The target is large ribosomal subunit protein uL6, from bacteria.

Target sequence: MSRIGRLHITVPAGVTVEYNNQVVTVKGPKGTLTQHIDSRHIGVTVEGNEVHVTRNNEELQTKAMHGLYRALIHNMVTGVVTPYTKTLVIAGVGYKAAVAGNKLTMSLGFSHPVDYTIPEGVSIACPDANTIVVTGISKEQVGQVAATIKSKRPVEPYHNYGVHYSDEVLVKKEGKTAGK

Starting nanobody, numbered sequentially along the chain: QVQLVESGGGLVQAGGSLRLSCAASGRTSDIILMGWYRQAPGKQRELVAAITFDGSTIYGDFVKGRFTISRGNAKNTVYLQMNSLSVEDTAVYYCAAITMGPVGAGGRAGKADDYWGQGTQVTVSS

Predicted complex (target, then binder):
């Protein structure tokens, strides 16, 4: 038997969790999320205000999937109450970003603008031309959207121009001449 | 809908301080970001400061540590503490909020909307 009592997820007031046909549905004040459990060895039980993620064997892959789905479901329960945010910073001469409608448009030093269609499930705001704020109820989706935006021009190590997370520690390389 | 009301503007001598307040009402639970923008005559509106739902702060470059944005206990009020004011800070200051409605059953995001206050005048005399 897995350690159900040690690994439970507490469901806050205003949140409901249902499990049917390998699909977890989490509904809360900020919206609804679903997660498919893509393993026949992982189960979910909902008992009052507790959610227990279980496994039916102790194989290494099953233990890894068990930990993954527990984390994913915990993140869903959190996100439908308190949305997740990821902030990106743009550095570089002439680099900028703006949102119009469902599209984020970036000038990142290429010969053309970089357009990103804002997917369903997130909100993207540019408080100024050098800041991109991604907000949503899915931690995984917010993370993936932020990573995709950053990937359009990751910071380079010599001038730190590009897109980086606001909490990222940047290491700048400096050229050295031989000797003095 | 969200309504924003600014207060705390006025006339102050250079080197002085002001504290602006913005109270949100209506569907305030949908607010994901609140902030302050300013517009001086003949200039474009610019970000002063913003605060996200999770408490992260963003400042315009000109702020240089002089201003601090904060959120009240009820989380539907934001403050802008402005210190070391100069004549270049003379502008109308606008509160803004961005909302995101509940995500639908299929995981779809709610509509994101922005809301603006009427503005409060800050005038810095030399």
């Amino acid at each position: 038997m897995s350690r159900i009592g040690r690994l439970h997820i507490t469901v806050p007031a205003g949140v409901t969790v249902e499990y049917n046909n390998q699909v977890v549905t989490v509904k809360g004040p900020k919206g609804t999320l679903t997660q498919h459990i893509d393993s026949r060895h992982i189960g979910v039980t909902v008992e009052g205000n507790e959610v227990h993620v279980t496994r039916n064997n102790e194989e290494l892959q099953t233990k890894a999937m068990h930990g993954l789905y527990r984390a994913l479901i915990h993140n869903m329960v959190t996100g439908v109450v308190t949305p997740y945010t990821k902030t990106l910073v743009i550095a570089g001469v002439g680099y900028k970003a703006a949102v119009a409608g469902n599209k984020l448009t970036m000038s990142l030093g290429f010969s053309h603008p970089v357009d990103y269609t804002i997917p369903e499930g997130v909100s993207i705001a540019c408080p100024d031309a050098n800041t991109i704020v991604v907000t949503g109820i899915s931690k995984e989706q917010v993370g993936q959207v932020a990573a995709t935006i950053k990937s359009k021009r990751p910071v380079e190590p010599y001038h730190n121009y590009g897109v980086h997370y606001s909490d990222e520690v940047l290491v700048k390389k400096e050229g050295k001449t031989a000797g003095k | 809908q969200v309504q924003l009301v600014e207060s705390g503007g006025g006339l102050v001598q250079a080197g002085g301080s002001l504290r602006l307040s913005c109270a949100a009402s209506g569907r305030t639970s949908d607010i994901i970001l609140m902030g302050w923008y300013r517009q001086a005559p003949g200039k474009q509106r610019e970000l002063v400061a913003a605060i996200t739902f999770d408490g992260s702060t963003i400042y315009g470059d000109f702020v240089k540590g002089r201003f601090t944005i904060s959120r009240g206990n009820a989380k539907n009020t934001v403050y802008l503490q402005m210190n070391s004011l100069s004549v270049e800070d003379t502008a109308v200051y606008y509160c803004a909020a961005i909302t995101m409605g509940p995500v639908g059953a299929g995981g779809r995001a709610g509509k994101a909307d922005d809301y603006w206050g009427q503005g409060t005048q800050v005038t810095v005399s030399s």

None of these binders has been made or tested, so every structure and outcome is computed rather than measured.

## Round 1: I58L

Binder I58, in CDR2, rests against target T131. Here is what I58L does to this binder: it sharply lowers predicted affinity.

The model can no longer place the binder reliably. Leucine is about as large and greasy as isoleucine, so shape probably matters, perhaps isoleucine's branch close to the backbone. The starting design remains the running best.

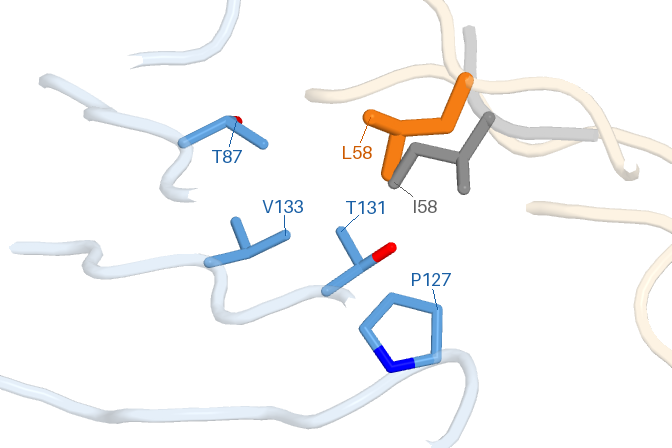
I58L beside target T87, P127, T131 and V133, with the old side chain gray, the new one orange and target residues blue. Here and below, any dashes link polar atoms that lie close in one sampled model; the description keeps to bonds found in a majority of the models.

## Round 2: F53I and M100F

In the binder, CDR2's F53 lies against target T82 and P83, and CDR3's M100 against target S123 and G136. The note on F53I with M100F: predicted to be a much better binder.

I53 now covers target P83 and T85. F100 keeps methionine's partners, adds target P83 and T135, and makes a backbone hydrogen bond with target K30. Binder D30 gains a salt bridge to that lysine, binder P102 settles against it, and binder D54 hydrogen-bonds to target T85. In exchange, binder T52 eases off T85, and binder V103 loses its backbone bond to target T32.

A broad, rigid ring plausibly spans this patch better than flexible methionine, though this round cannot divide the credit. Both swaps enter the running best.

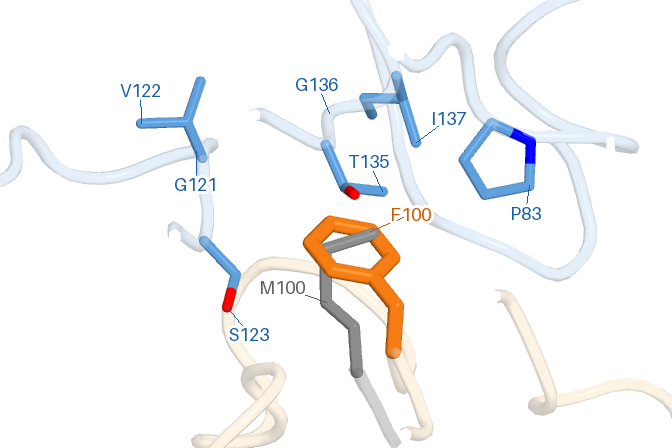
M100F among target P83, S123, T135, G136 and I137.

## Round 3: P102Y

Binder P102, in CDR3, leans on target K30. With P102Y, binding is expected to fall far below that of the running best.

Tyrosine still meets K30, and binder Y37 gains packing against target P127. However, binder F100 loses its bond to K30 and its contact with target T135, and binder I53 leaves target T85. The bulky ring probably pushes its neighbours out of position. P102 stays.

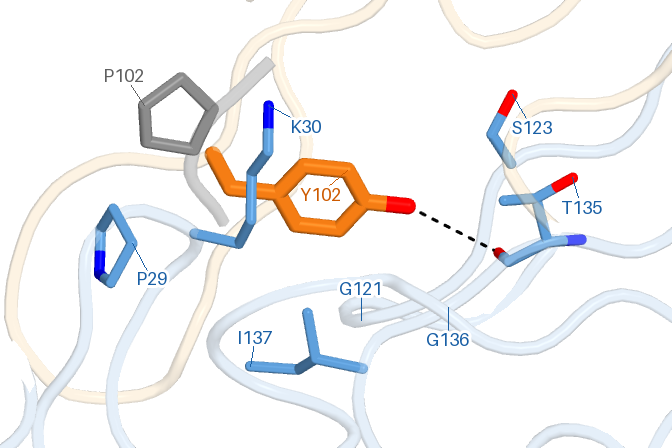
P102Y near target P29, K30, T135 and I137.

## Round 4: I53S and D54S

In CDR2, binder I53 touches target P83 and T85, while binder D54 hydrogen-bonds to T85. Carrying I53S and D54S, the binder forms a far weaker predicted interaction than the running best.

No trustworthy arrangement of the complex emerges. Serine may be too small to replace isoleucine's nonpolar surface or aspartate's reach, and either loss could be responsible. Neither swap is kept.

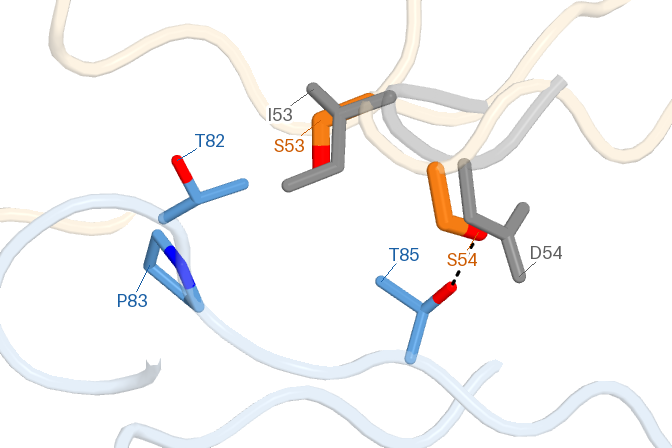
I53S and D54S beside target T82, P83 and T85.

## Round 5: I58N

In the running best, binder I58 contacts target P127 and T131. This round tries I58N, and modelled binding drops steeply.

The binder's placement again becomes uncertain. Polar asparagine and nonpolar leucine both lack isoleucine's beta branch, which suggests that this CDR2 position depends on side-chain shape, for packing or for supporting its own strand. I58 stays.

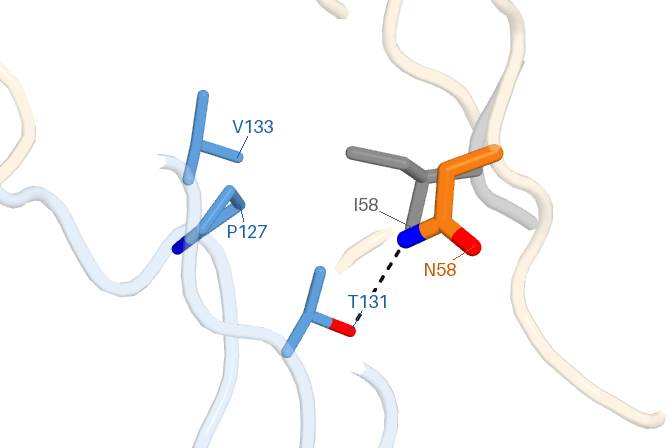
I58N beside target P127, T131 and V133.

## Round 6: P102G

P102G removes the binder's CDR3 proline ring that sits against target K30. Per the model, binding moves upward from the running best.

Glycine only grazes K30, so added contact does not explain the gain. A freer backbone may help neighbouring F100 and V103 settle against the target, and a preference for little bulk would also fit the tyrosine result. P102G joins the running best.

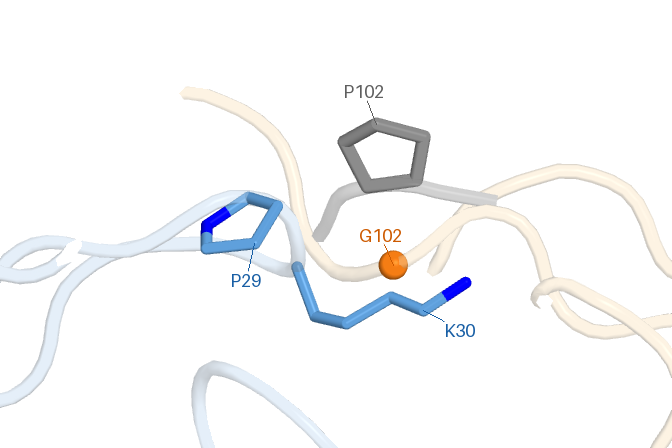
P102G next to target P29 and K30.

## Round 7: F100M

Binder F100 spans target P83, S123, T135 and G136, with a backbone hydrogen bond to target K30. Here is what F100M, a return to the starting residue, does: it greatly lowers predicted affinity.

Methionine retains only P83, and the binder shifts. Binder D30 loses its salt bridge, while binder V103 loses its backbone bond to K30 and its contact with target G121. This single swap isolates the value of phenylalanine, which appears to hold the surrounding interface in register. F100 stays.

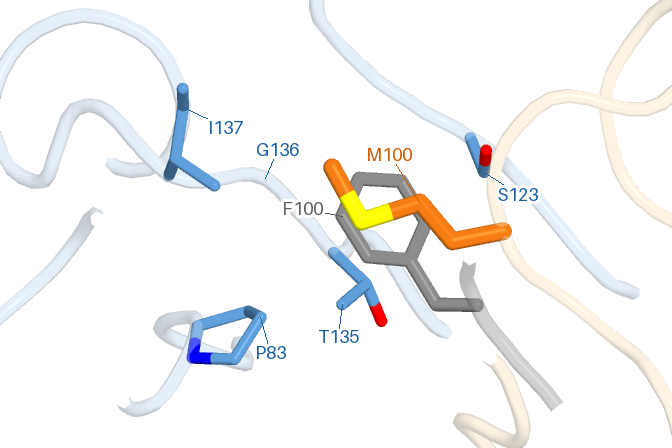
F100M among target P83, S123, T135, G136 and I137.

## Round 8: V103P

Binder V103, in CDR3, bonds backbone to backbone with target K30 and nestles against target G121 and I137. The note on V103P: predicted to be a much worse binder.

Proline touches K30 without that bond. Binder F100 also loses its bond to K30, and binder A109 parts from target V122. Proline has no amide hydrogen to donate and restricts the backbone, either of which could undo the pairing. V103 stays.

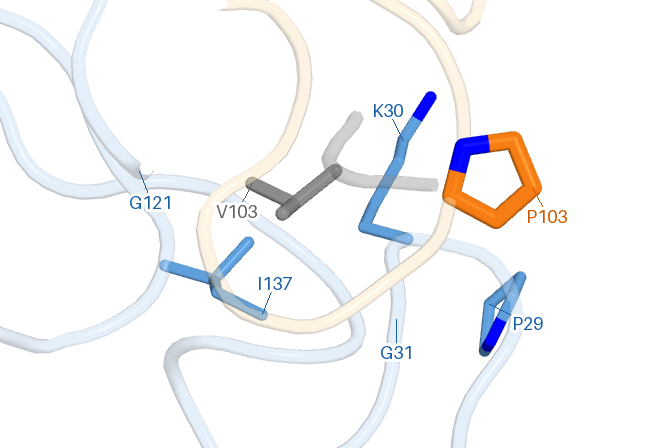
V103P near target K30, G31, G121 and I137.

## Round 9: F100Q

F100Q puts a polar amide in place of the binder ring that covers target P83, S123, T135 and G136. For this variant, binding is expected to decrease greatly relative to the running best.

Glutamine merely brushes S123. The binder moves, its T52 and D54 gaining contact with target T85 while its D30 and V103 lose their bonds to target K30. As with methionine, a flexible chain seems unable to seat CDR3 as the ring does. The swap is dropped.

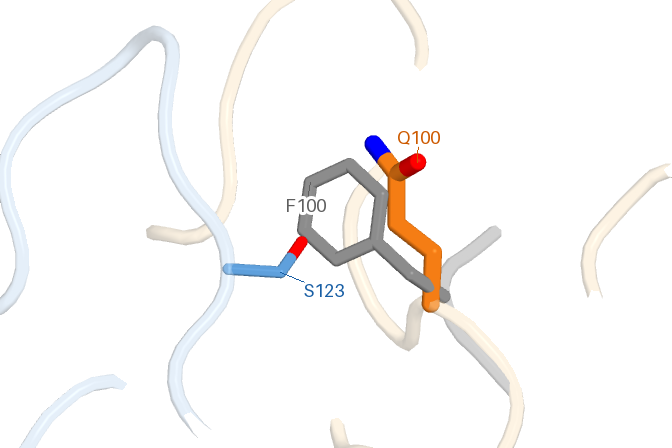
F100Q beside target S123, with the old binder overlaid on the new pose.

## Round 10: D30M and D54N

Binder D30, in CDR1, forms the salt bridge with target K30, and binder D54, in CDR2, hydrogen-bonds to target T85. Carrying D30M and D54N, the binder is predicted to hold the target far more weakly than the running best does.

N54 preserves the bond to T85. Uncharged M30 hardly reaches K30, and binder F100 loses its bond there too. The missing charge pair is the likelier cause, although neither swap is tried alone. Both aspartates stay.

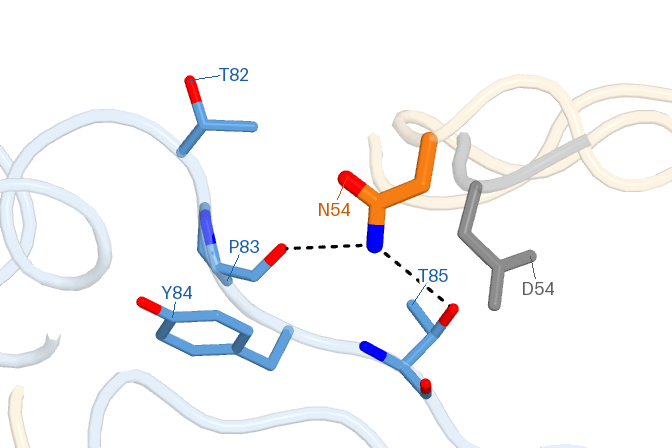
D54N beside target T82, P83, Y84 and T85.

## Round 11: I32L and G102D

Binder I32, in CDR1, lightly contacts target P83, T85 and T135, while binder G102 skims target K30. This round tries I32L with G102D, and computed binding drops sharply.

L32 makes only faint contact with target S123 and T135, and D102 finds no lasting partner despite the nearby lysine. The binder shifts, gaining contact at T85, but its D30 and F100 lose their bonds to K30 and its L33 leaves target P127. Losing glycine's freedom may distort CDR3, though I32L could contribute. Neither swap is kept.

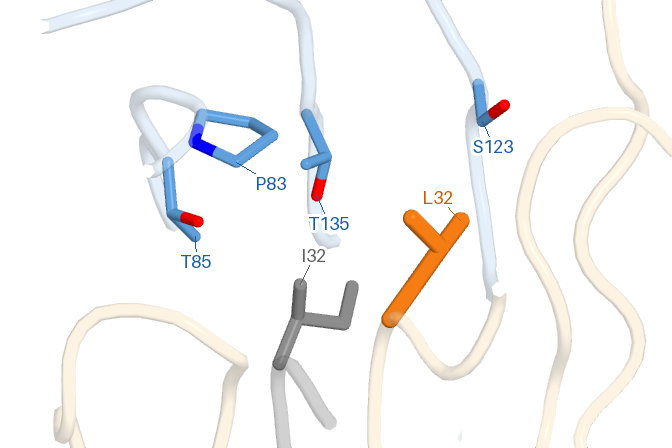
I32L among target P83, T85, S123 and T135.

## Round 12: L33F and S56Y

Binder L33, in CDR1, rests on target P127, and binder S56, in CDR2, just reaches target T87 and S166. Per the model, binding after L33F and S56Y moves far below the running best.

F33 meets target A125 and P127, Y56 lies against T87 and S166, and binder I58 gains contact with P127. These richer contacts do not explain the loss. The running best is unchanged.

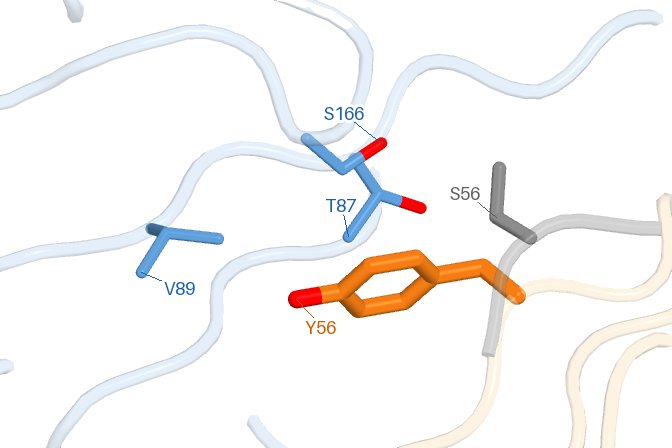
S56Y near target T87, V89 and S166.

## Round 13: F100Q and A109P

In the binder's CDR3, F100 covers the patch around target S123 and T135, and A109 touches target G121 and V122. Here is what F100Q with A109P does: it lowers predicted affinity.

Q100 has no consistent partner, and P109 meets target E120. The binder shifts as in round 9, gaining at target T85 and losing bonds to target K30. The penalty is smaller than for F100Q alone, so proline may compensate in part. Neither swap is kept.

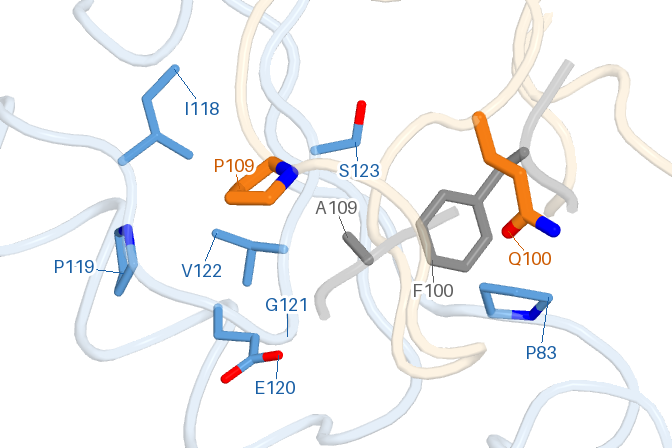
F100Q and A109P near target P83, E120, G121, V122 and S123.

## Round 14: T52I and S56T

In the binder's CDR2, T52 only skims target T85 and T87, and S56 does the same with target T87 and S166. The note on T52I with S56T: predicted to be a better binder.

I52 fits against T85, T87 and target V133, while T56 settles on T87. The methyl groups of these strand residues offer nonpolar surface that probably suits compact, branched side chains. The separate contributions are unknown, and both swaps enter the running best.

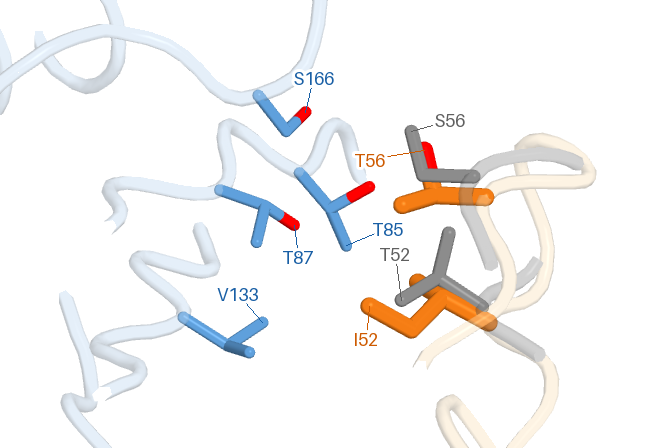
T52I and S56T beside target T85, T87, V133 and S166.

## Round 15: L33W and A109Y

Binder L33 sits on target P127, while binder A109 lies loosely along the target loop from P119 to V122. With L33W and A109Y, binding is expected to decrease relative to the running best.

W33 still meets P127, Y109 scarcely contacts G121 and V122, and binder I98 loses its contact with target A125. The large rings seem to add bulk without improving the fit, though either could be at fault. Both are dropped.

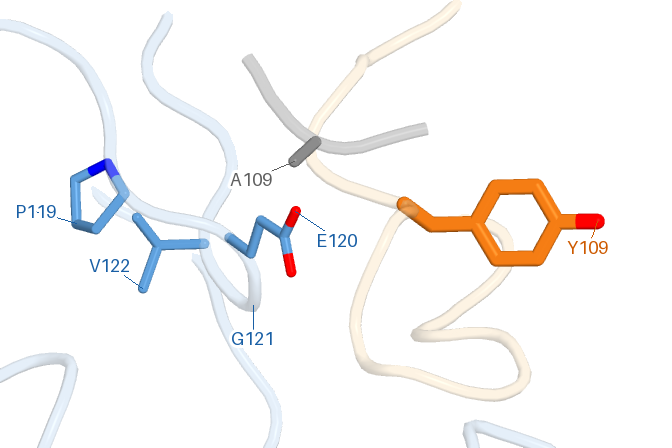
A109Y along target P119, E120, G121 and V122.

## Round 16: K111N and A112S

Late in the binder's CDR3, K111 lies against target V99, and A112 makes a backbone hydrogen bond with target S123. Carrying K111N and A112S, the binder forms a predicted interaction that roughly matches the running best.

Neither new residue keeps a stable hold on the target, which suggests that the original contacts contribute little. The swaps are not carried forward.

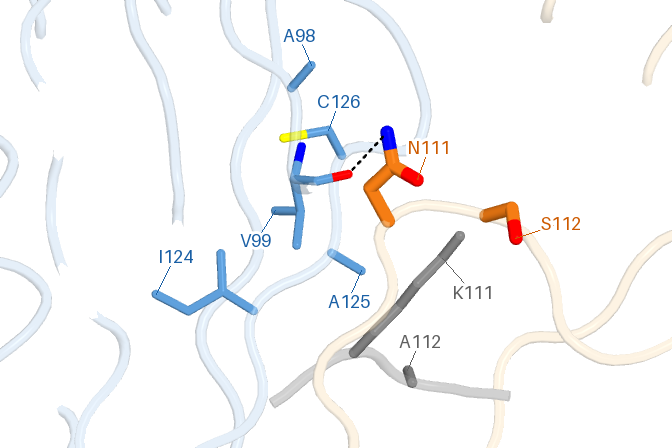
K111N and A112S near target V99, I124 and A125, with the old binder overlaid on the new pose.

## Round 17: F100I and G102A

Binder F100 now covers target P83, S123, T135, G136 and I137 and bonds to target K30, which binder G102 grazes. This round tries F100I with G102A, and modelled binding drops.

I100 retains only S123 and T135, while A102 presses against K30. Isoleucine probably lacks the ring's breadth, although alanine may also constrain the loop. Neither swap is kept.

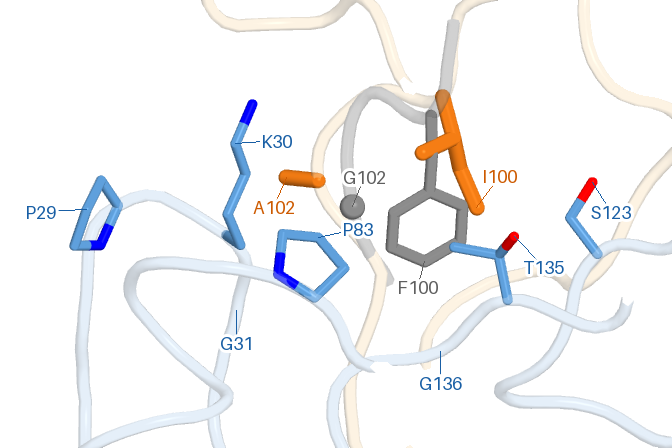
F100I and G102A among target K30, P83, S123, T135 and G136.

## What the predictions favor

The overall best comes from round 14. It carries T52I, F53I, S56T, M100F and P102G, has a confidently modelled interface, and is predicted to bind far better than the start.

Final sequence: QVQLVESGGGLVQAGGSLRLSCAASGRTSDIILMGWYRQAPGKQRELVAAIIIDGTTIYGDFVKGRFTISRGNAKNTVYLQMNSLSVEDTAVYYCAAITFGGVGAGGRAGKADDYWGQGTQVTVSS

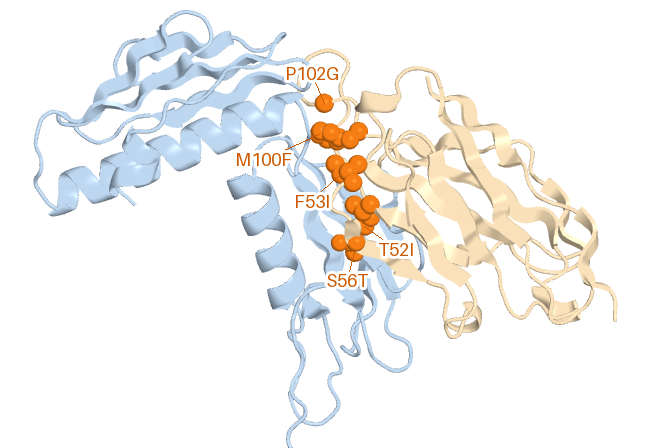
The whole final complex, with the target pale blue, the binder pale orange and side chains that differ from the start as orange spheres.

The predictions favor phenylalanine at binder position 100, spread across target P83, S123 and T135 to I137. They also favor a binder that engages target K30 through an acidic D30 and the backbones of F100 and V103, with a small, flexible glycine at 102.

In CDR2, the preference is for beta-branched side chains: I52, I53 and T56 over target P83, T85, T87 and V133, and I58 against target T131. Binder D54 adds a hydrogen bond to T85. Apart from I58, the evidence for these comes from paired swaps.

The predictions disfavor methionine or glutamine at binder position 100, tyrosine at 102, proline at 103, and leucine or asparagine at 58. Paired swaps also caution against serines at 53 and 54, loss of the charge at 30, and aromatic bulk at 33, 56 or 109. Binder positions 111 and 112 appear more tolerant.